Q: How can a nanobody grip a small helical protein whose surface mixes acidic side chains with nonpolar patches?

A: It has to offer partners to the charges while covering the nonpolar parts. The target here is a DUF1127 domain-containing protein from Roseobacteraceae. All structures and outcomes are computed, not measured, and are judged at the interface.

Q: These are the sequences, numbered sequentially along each chain.

Target: MAQALNATTQTLGFADRFAEFRKNLADRWARYRVYQETLAELSHLDDRDLLDLGMSRSQIRQVALEAAYGN

Starting nanobody: QVQLVESGGGLVQAGGSLRLACIASGRTLLTSSMAWFRQAPGKEREFVAAITKLRDSTYYGESVKGRFTISRDNAKNTVYLQMNRLKPEDTAVYFCAAGVAVFTGLAEPERYAFWGQGTQVTVSS

The predicted pose of the binder on its target:
Amino acid sequence: MAQALNATTQTLGFADRFAEFRKNLADRWARYRVYQETLAELSHLDDRDLLDLGMSRSQIRQVALEAAYGN
Amino acid sequence: QVQLVESGGGLVQAGGSLRLACIASGRTLLTSSMAWFRQAPGKEREFVAAITKLRDSTYYGESVKGRFTISRDNAKNTVYLQMNRLKPEDTAVYFCAAGVAVFTGLAEPERYAFWGQGTQVTVSS
């Protein structure tokens, strides 16, 4: 009984770990996509548009990182 | 860091109106877009409306277009959602969200890094 449960738990544990690995990889790619899209959008704005957003061109990379990876 | 605080939720009869407010504090350069999402029990989170600081451009979900209006105040730290002609299907927790998107993905929750705790809106029939 305990050994069968342990083996079943370990089998489910491998499947759970693989699912978590895929989720973590997908989450990393999603955050990277947000960073890249934000960087591209802000980099194409002129200085007047950036001023309307309350930022300077020198802040774009930091803003893109904060948007994707947060605090 | 951005903190978002929603207010204005409550109970209203069908056909009525409510106005939600979301006050942002902290690093406001991270609030180039602000949006409202809602989630009813047992359903997926649904995009309601978004507004950007870039020319106050607005975006609406199909289910609320024509009935809801999103706006910003002059200080640009507060966003409002005016909800008119409310229906029972509008019943949900309404969440304010903030991010830096200005053109694309404004209906996608992953574009918003900061979220409020939500305010309950209940529309009785």

Changes are always in the binder. What does K53Y/R111Y do?

A: K53 in CDR2 grazes target D52 and L53, while R111 in CDR3 forms salt bridges with E37 and E41. Predicted affinity falls. Y53 only brushes L53, and Y111 lies against V34 and hydrogen-bonds to E37, probably a poor exchange for two salt bridges.

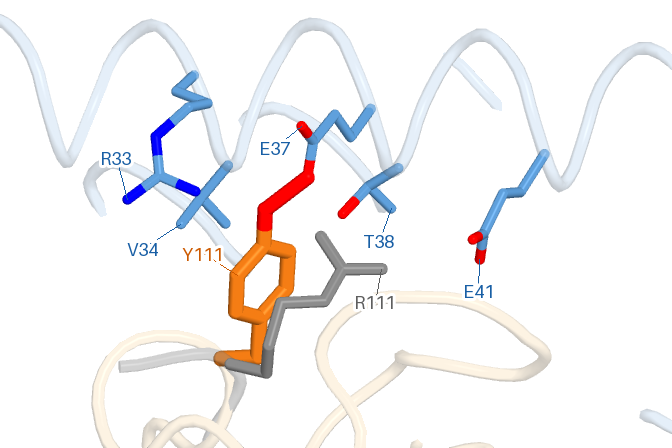
R111Y near target V34, E37 and E41, with the old side chain gray, the new one orange and target residues blue. In every panel, a dashed line is a polar contact in that particular model; some don't hold up in repeat predictions, and the text doesn't count them.

Q: And V100S/R111K?

A: V100 in CDR3 rests on target T38, V63 and A67, and R111 pairs with the two glutamates. This is a much poorer predicted binder, with no reliable pose. Serine offers less nonpolar surface, and lysine may bridge two carboxylates less well.

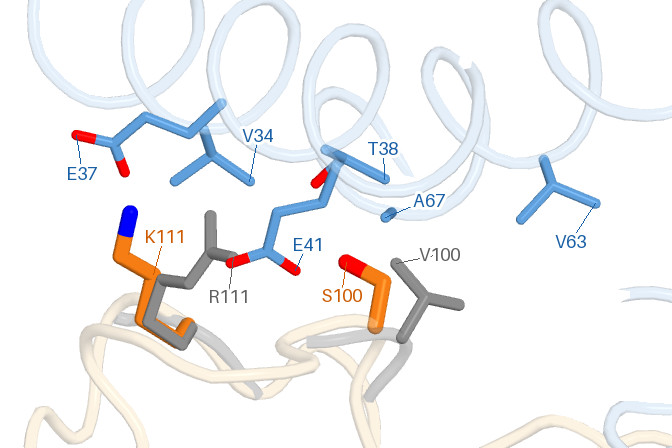
V100S/R111K overlaid on the earlier pose, near target E37, T38, E41 and V63.

Q: What about L54E/F103I?

A: L54 in CDR2 lies against target D49, and F103 in CDR3 covers E41 and L45. Predicted affinity falls sharply, and the placement is uncertain. Glutamate may repel D49, and isoleucine lacks the ring's broad face.

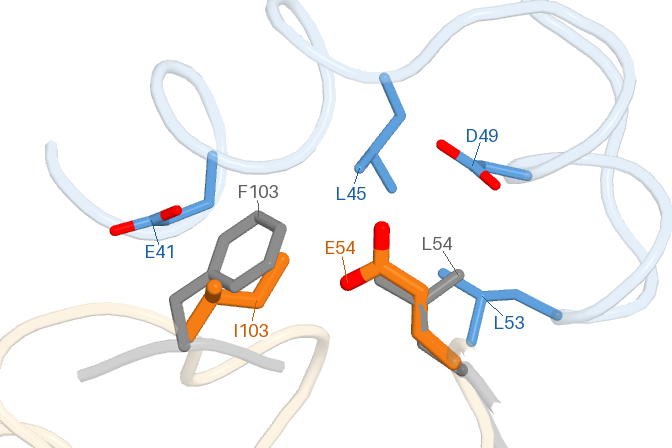
L54E/F103I beside target E41, L45 and D49.

Q: How does S32L/T104R fare?

A: S32 in CDR1 skims target L53 and M55, while T104 in CDR3 makes backbone and side-chain hydrogen bonds to E41. Predicted affinity is about level, so the starting design stays. L32 contacts L42, L53 and M55, but R104 keeps only the backbone bond. Gain and loss may cancel.

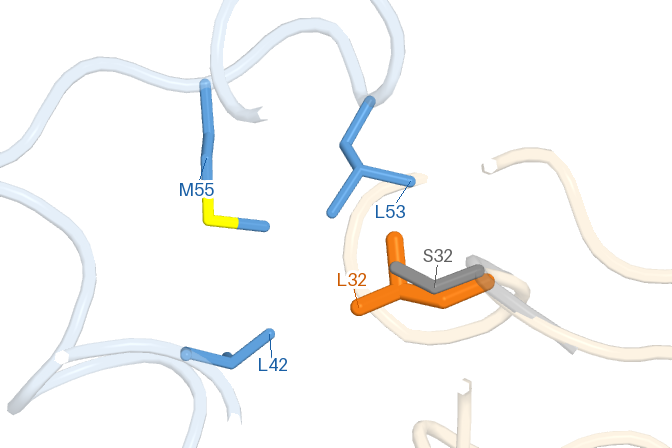
S32L beside target L42, L53 and M55.

Q: What happens with L54Q/R111S?

A: These positions contact target D49 and the E37/E41 pair, respectively. The mutant is far inferior by the score and has no dependable pose. Serine cannot form salt bridges, and glutamine may pack less well than leucine.

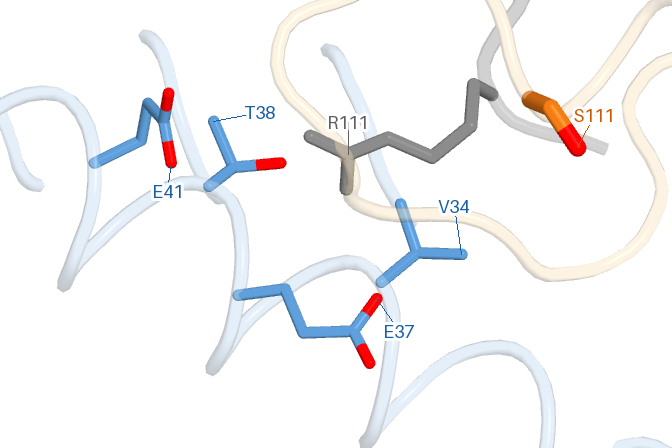
R111S near target E37, T38 and E41.

Q: And L54D/F103Y?

A: L54 leans on target D49, and F103 on E41 and L45. Predicted affinity falls steeply, leaving the pose unresolved. Aspartate could repel D49, though this pair alone cannot clear the tyrosine.

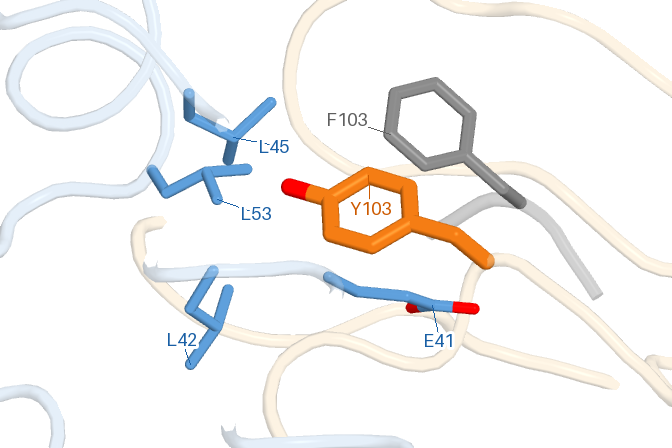
F103Y overlaid on the earlier pose, near target E41 and L45.

Q: What does L30D/L54V do?

A: L30 in CDR1 sits on target V63 and E66, and L54 on D49. The result is a far poorer predicted binder that cannot be placed with confidence. Aspartate would bring negative charge toward E66, and valine may be too short for D49.

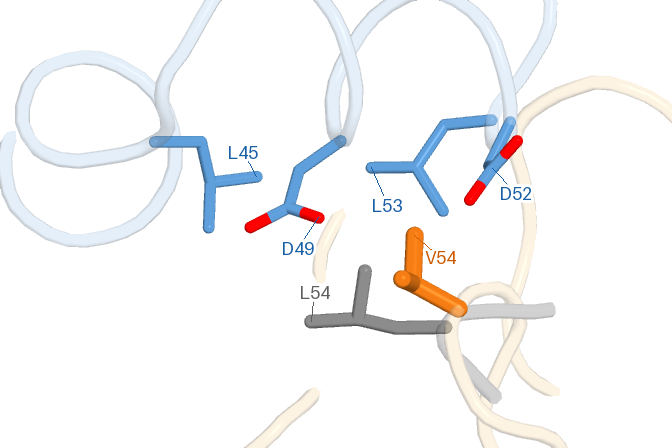
L54V overlaid on the earlier pose, near target L45 and D49.

Q: How about F103Y/E110R?

A: F103 covers target E41 and L45, while E110 in CDR3 hardly reaches V34. Predicted affinity rises, making this the best design so far. Y103 keeps that packing and adds a backbone hydrogen bond to E41, and R110 forms a salt bridge with E37. The charge reversal plausibly suits this acidic helix. Since tyrosine fits here, L54D is the likelier culprit in L54D/F103Y.

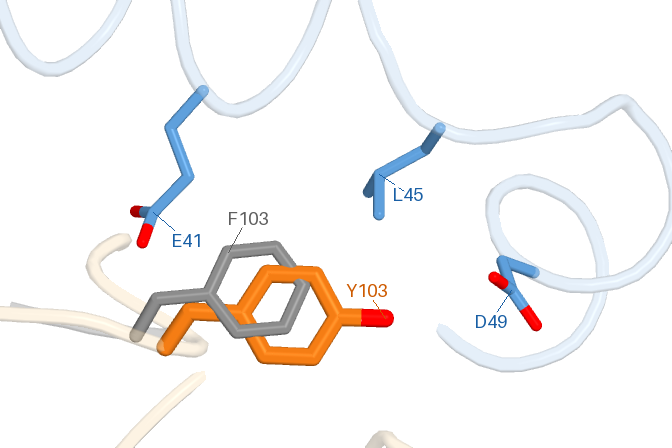
F103Y beside target E41, L45 and D49.

Q: Building on that, what does L30Q/R55N do?

A: L30 contacts target V63 and E66, and R55 in CDR2 forms a salt bridge with D49. Predicted affinity falls a long way, and no trustworthy pose emerges. Losing either the nonpolar contact or the charge pair could be responsible.

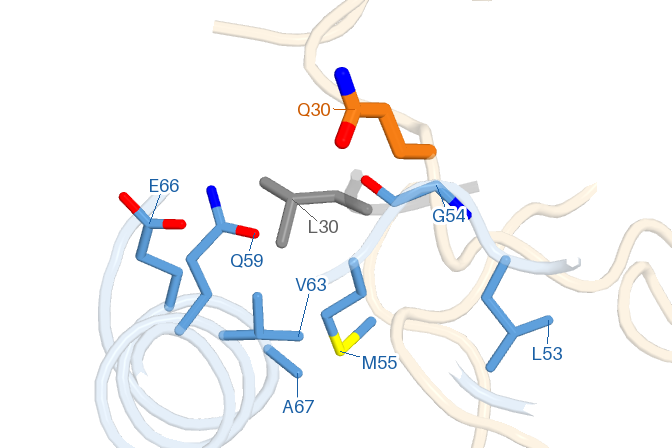
L30Q overlaid on the earlier pose, near target V63 and E66.

Q: And Y103P/R110E?

A: Y103 covers target E41 and L45 and hydrogen-bonds to E41, while R110 pairs with E37. The mutant is inferior by the score. P103 scarcely meets E41, and E110 trades the salt bridge for a backbone hydrogen bond to target R31. Binder V102 and T104 lose their backbone bonds to E41, suggesting that proline distorts the loop. New packing on target L42, L45 and G54 apparently fails to compensate.

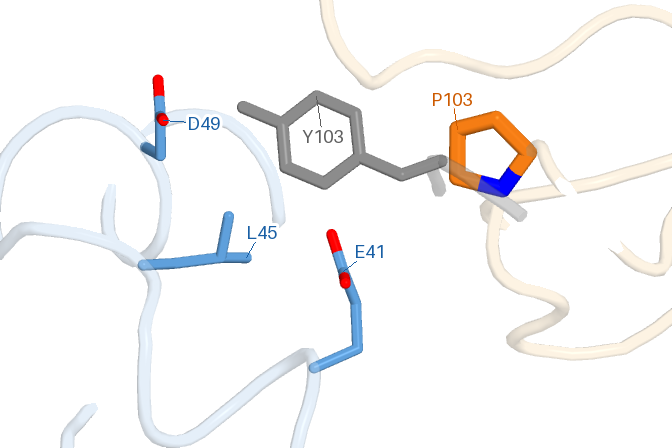
Y103P beside target E41, L45 and D49.

Q: What about V100T/Y103F?

A: V100 rests on target T38, V63 and A67, and Y103 on E41 and L45. This is a better predicted binder and becomes the best design so far, retaining R110. T100 hydrogen-bonds to T38 while still touching V63 and A67. F103 keeps the ring's packing but not the backbone bond, and binder A113 eases away from A67. Threonine probably suits this partly polar spot by adding a hydroxyl to a valine-like shape, though its effect is not isolated.

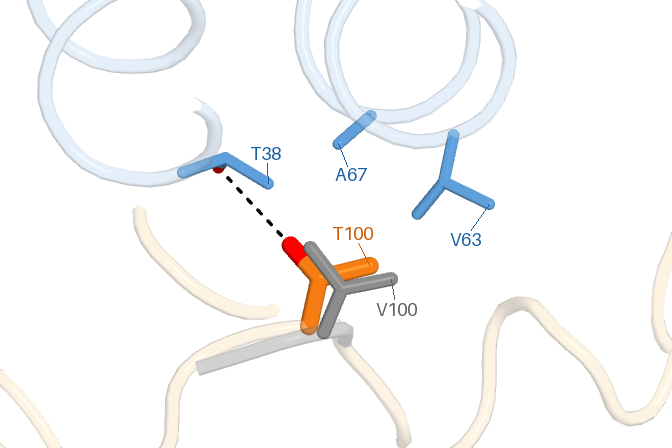
V100T among target T38, V63 and A67.

Q: How does V102R/R110G fare?

A: V102 in CDR3 lies against target E41 and L53, with a backbone hydrogen bond to E41. R110 pairs with E37. Predicted affinity falls heavily, with no settled pose. Arginine may be too long and polar for the space at 102, and glycine removes a salt bridge.

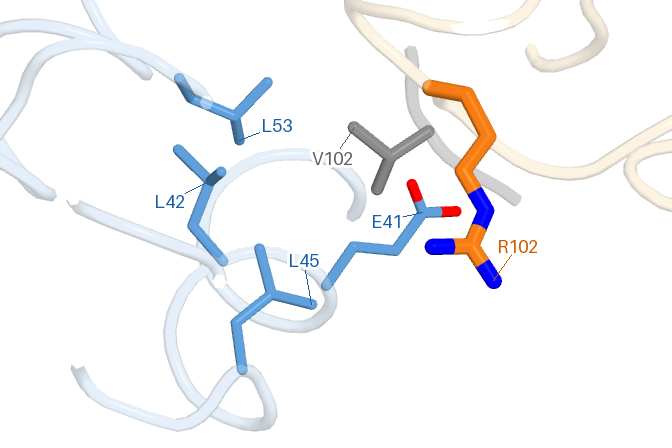
V102R overlaid near target E41, L42, L45 and L53.

Q: And R27W/A101P?

A: R27 in CDR1 forms a salt bridge with target E66, and A101 in CDR3 grazes E41. The mutant is far inferior by the score. W27 finds no lasting contact, and P101 still only grazes E41. L30 gains contact with A67, but T100 loses its bond to T38, perhaps because the neighboring proline constrains the loop.

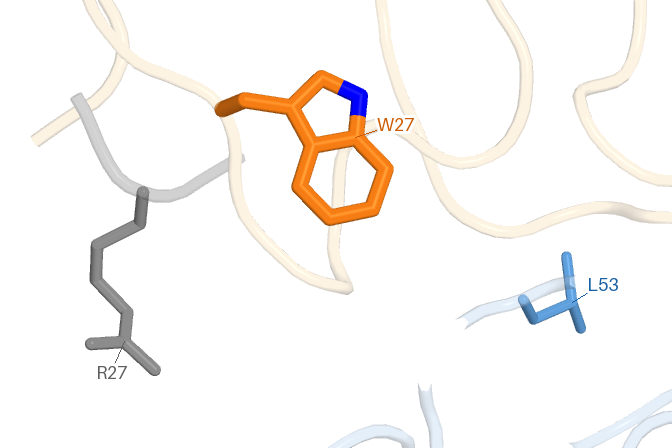
R27W with target L53, the old binder overlaid on the new pose.

Q: What happens with S32F/R110E?

A: S32 skims target L53 and M55, and R110 pairs with E37. It is a much poorer predicted binder, and its placement is unclear. Phenylalanine may crowd the patch, while glutamate puts like charges near each other.

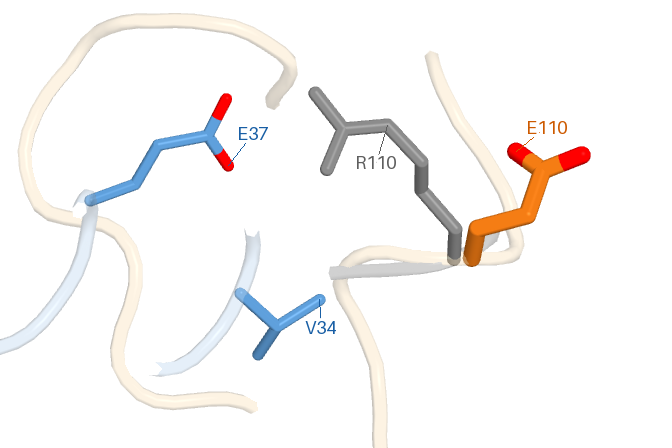
R110E overlaid on the earlier pose, near target V34 and E37.

Q: And V102K/R110Y?

A: V102 meets target E41 and L53, and R110 meets E37. Predicted affinity falls markedly, without a credible pose. As in V102R/R110G, a long cation at 102 accompanies loss of the salt bridge, so the causes cannot be separated.

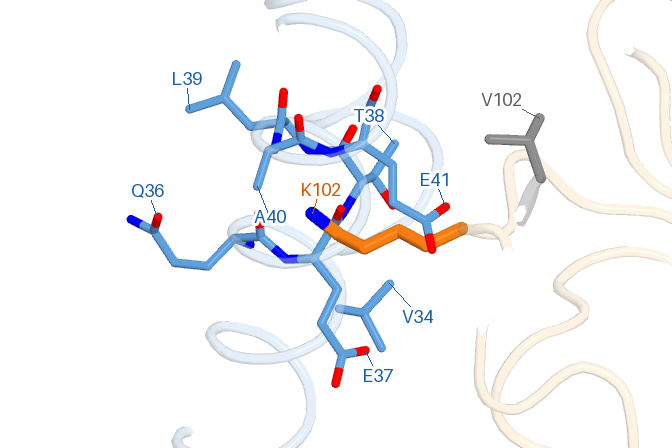
V102K overlaid on the earlier pose, near target E37, T38 and E41.

Q: What does L29S/A113N do?

A: L29 in CDR1 spans target M55, Q59 and V63, while A113 in CDR3 just brushes A67. The mutant is inferior by the score. S29 reaches only M55, and N113 packs against A67 and hydrogen-bonds to its backbone. The lost nonpolar coverage probably outweighs that bond.

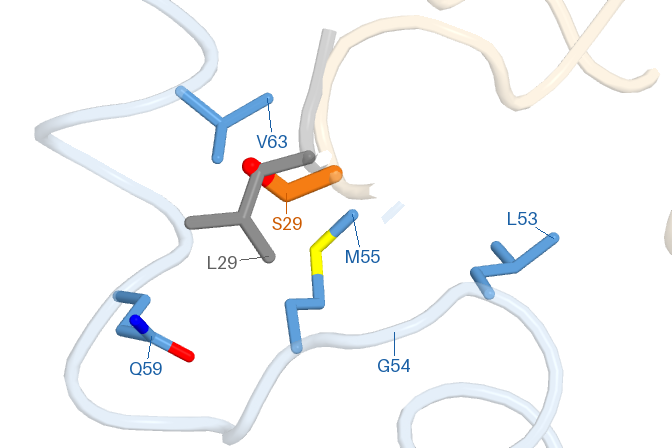
L29S near target M55, Q59 and V63.

Q: How about R27Q/S32I?

A: R27 pairs with target E66, and S32 lightly touches L53 and M55. Predicted affinity rises, and both changes are kept. Q27 has no stable contact, but I32 settles against L42 and L53. Binder A113 gains a backbone hydrogen bond to N71, while V102 loses contact with L53. Filling the nonpolar patch is the likely benefit, and the E66 salt bridge appears dispensable.

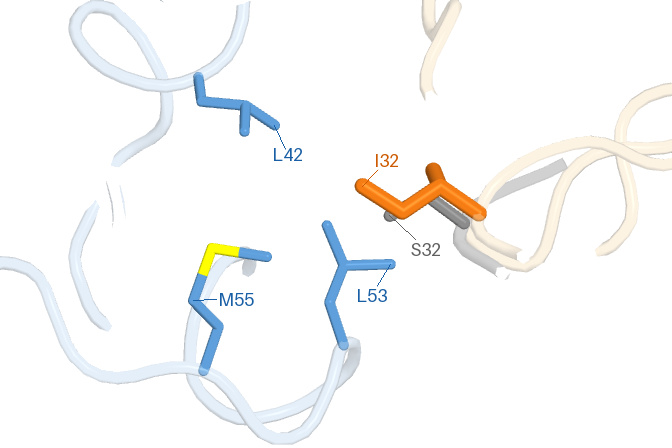
S32I beside target L42, L53 and M55.

Q: Which design is best overall?

A: That last mutant, which differs from the start by R27Q/S32I/V100T/E110R. It is a far better predicted binder than the starting design, although confidence in its interface is only moderate, and R110 sits close to the like-charged target R33.

Final sequence: QVQLVESGGGLVQAGGSLRLACIASGQTLLTISMAWFRQAPGKEREFVAAITKLRDSTYYGESVKGRFTISRDNAKNTVYLQMNRLKPEDTAVYFCAAGTAVFTGLAEPRRYAFWGQGTQVTVSS

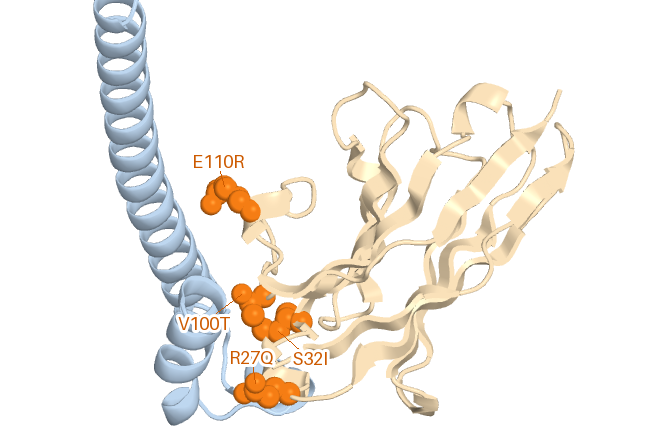
The final complex, with the target pale blue, the binder pale orange and changed side chains as orange spheres.

Q: What does this target want from a binder?

A: The predictions favor arginines at binder positions 110 and 111 facing target E37 and E41, and at 55 facing D49. They favor an aromatic ring at 103 over L45, between V102 and T104, whose backbones hydrogen-bond to E41. Threonine at 100 suits T38, isoleucine at 32 fits L42 and L53, and leucines at 29, 30 and 54 supply further packing.

They disfavor acids at 30, 54 and 110, prolines at 101 and 103, long cations at 102, and serine at 29, 100 or 111. Because every mutant pairs two changes, these single-position preferences remain inferences.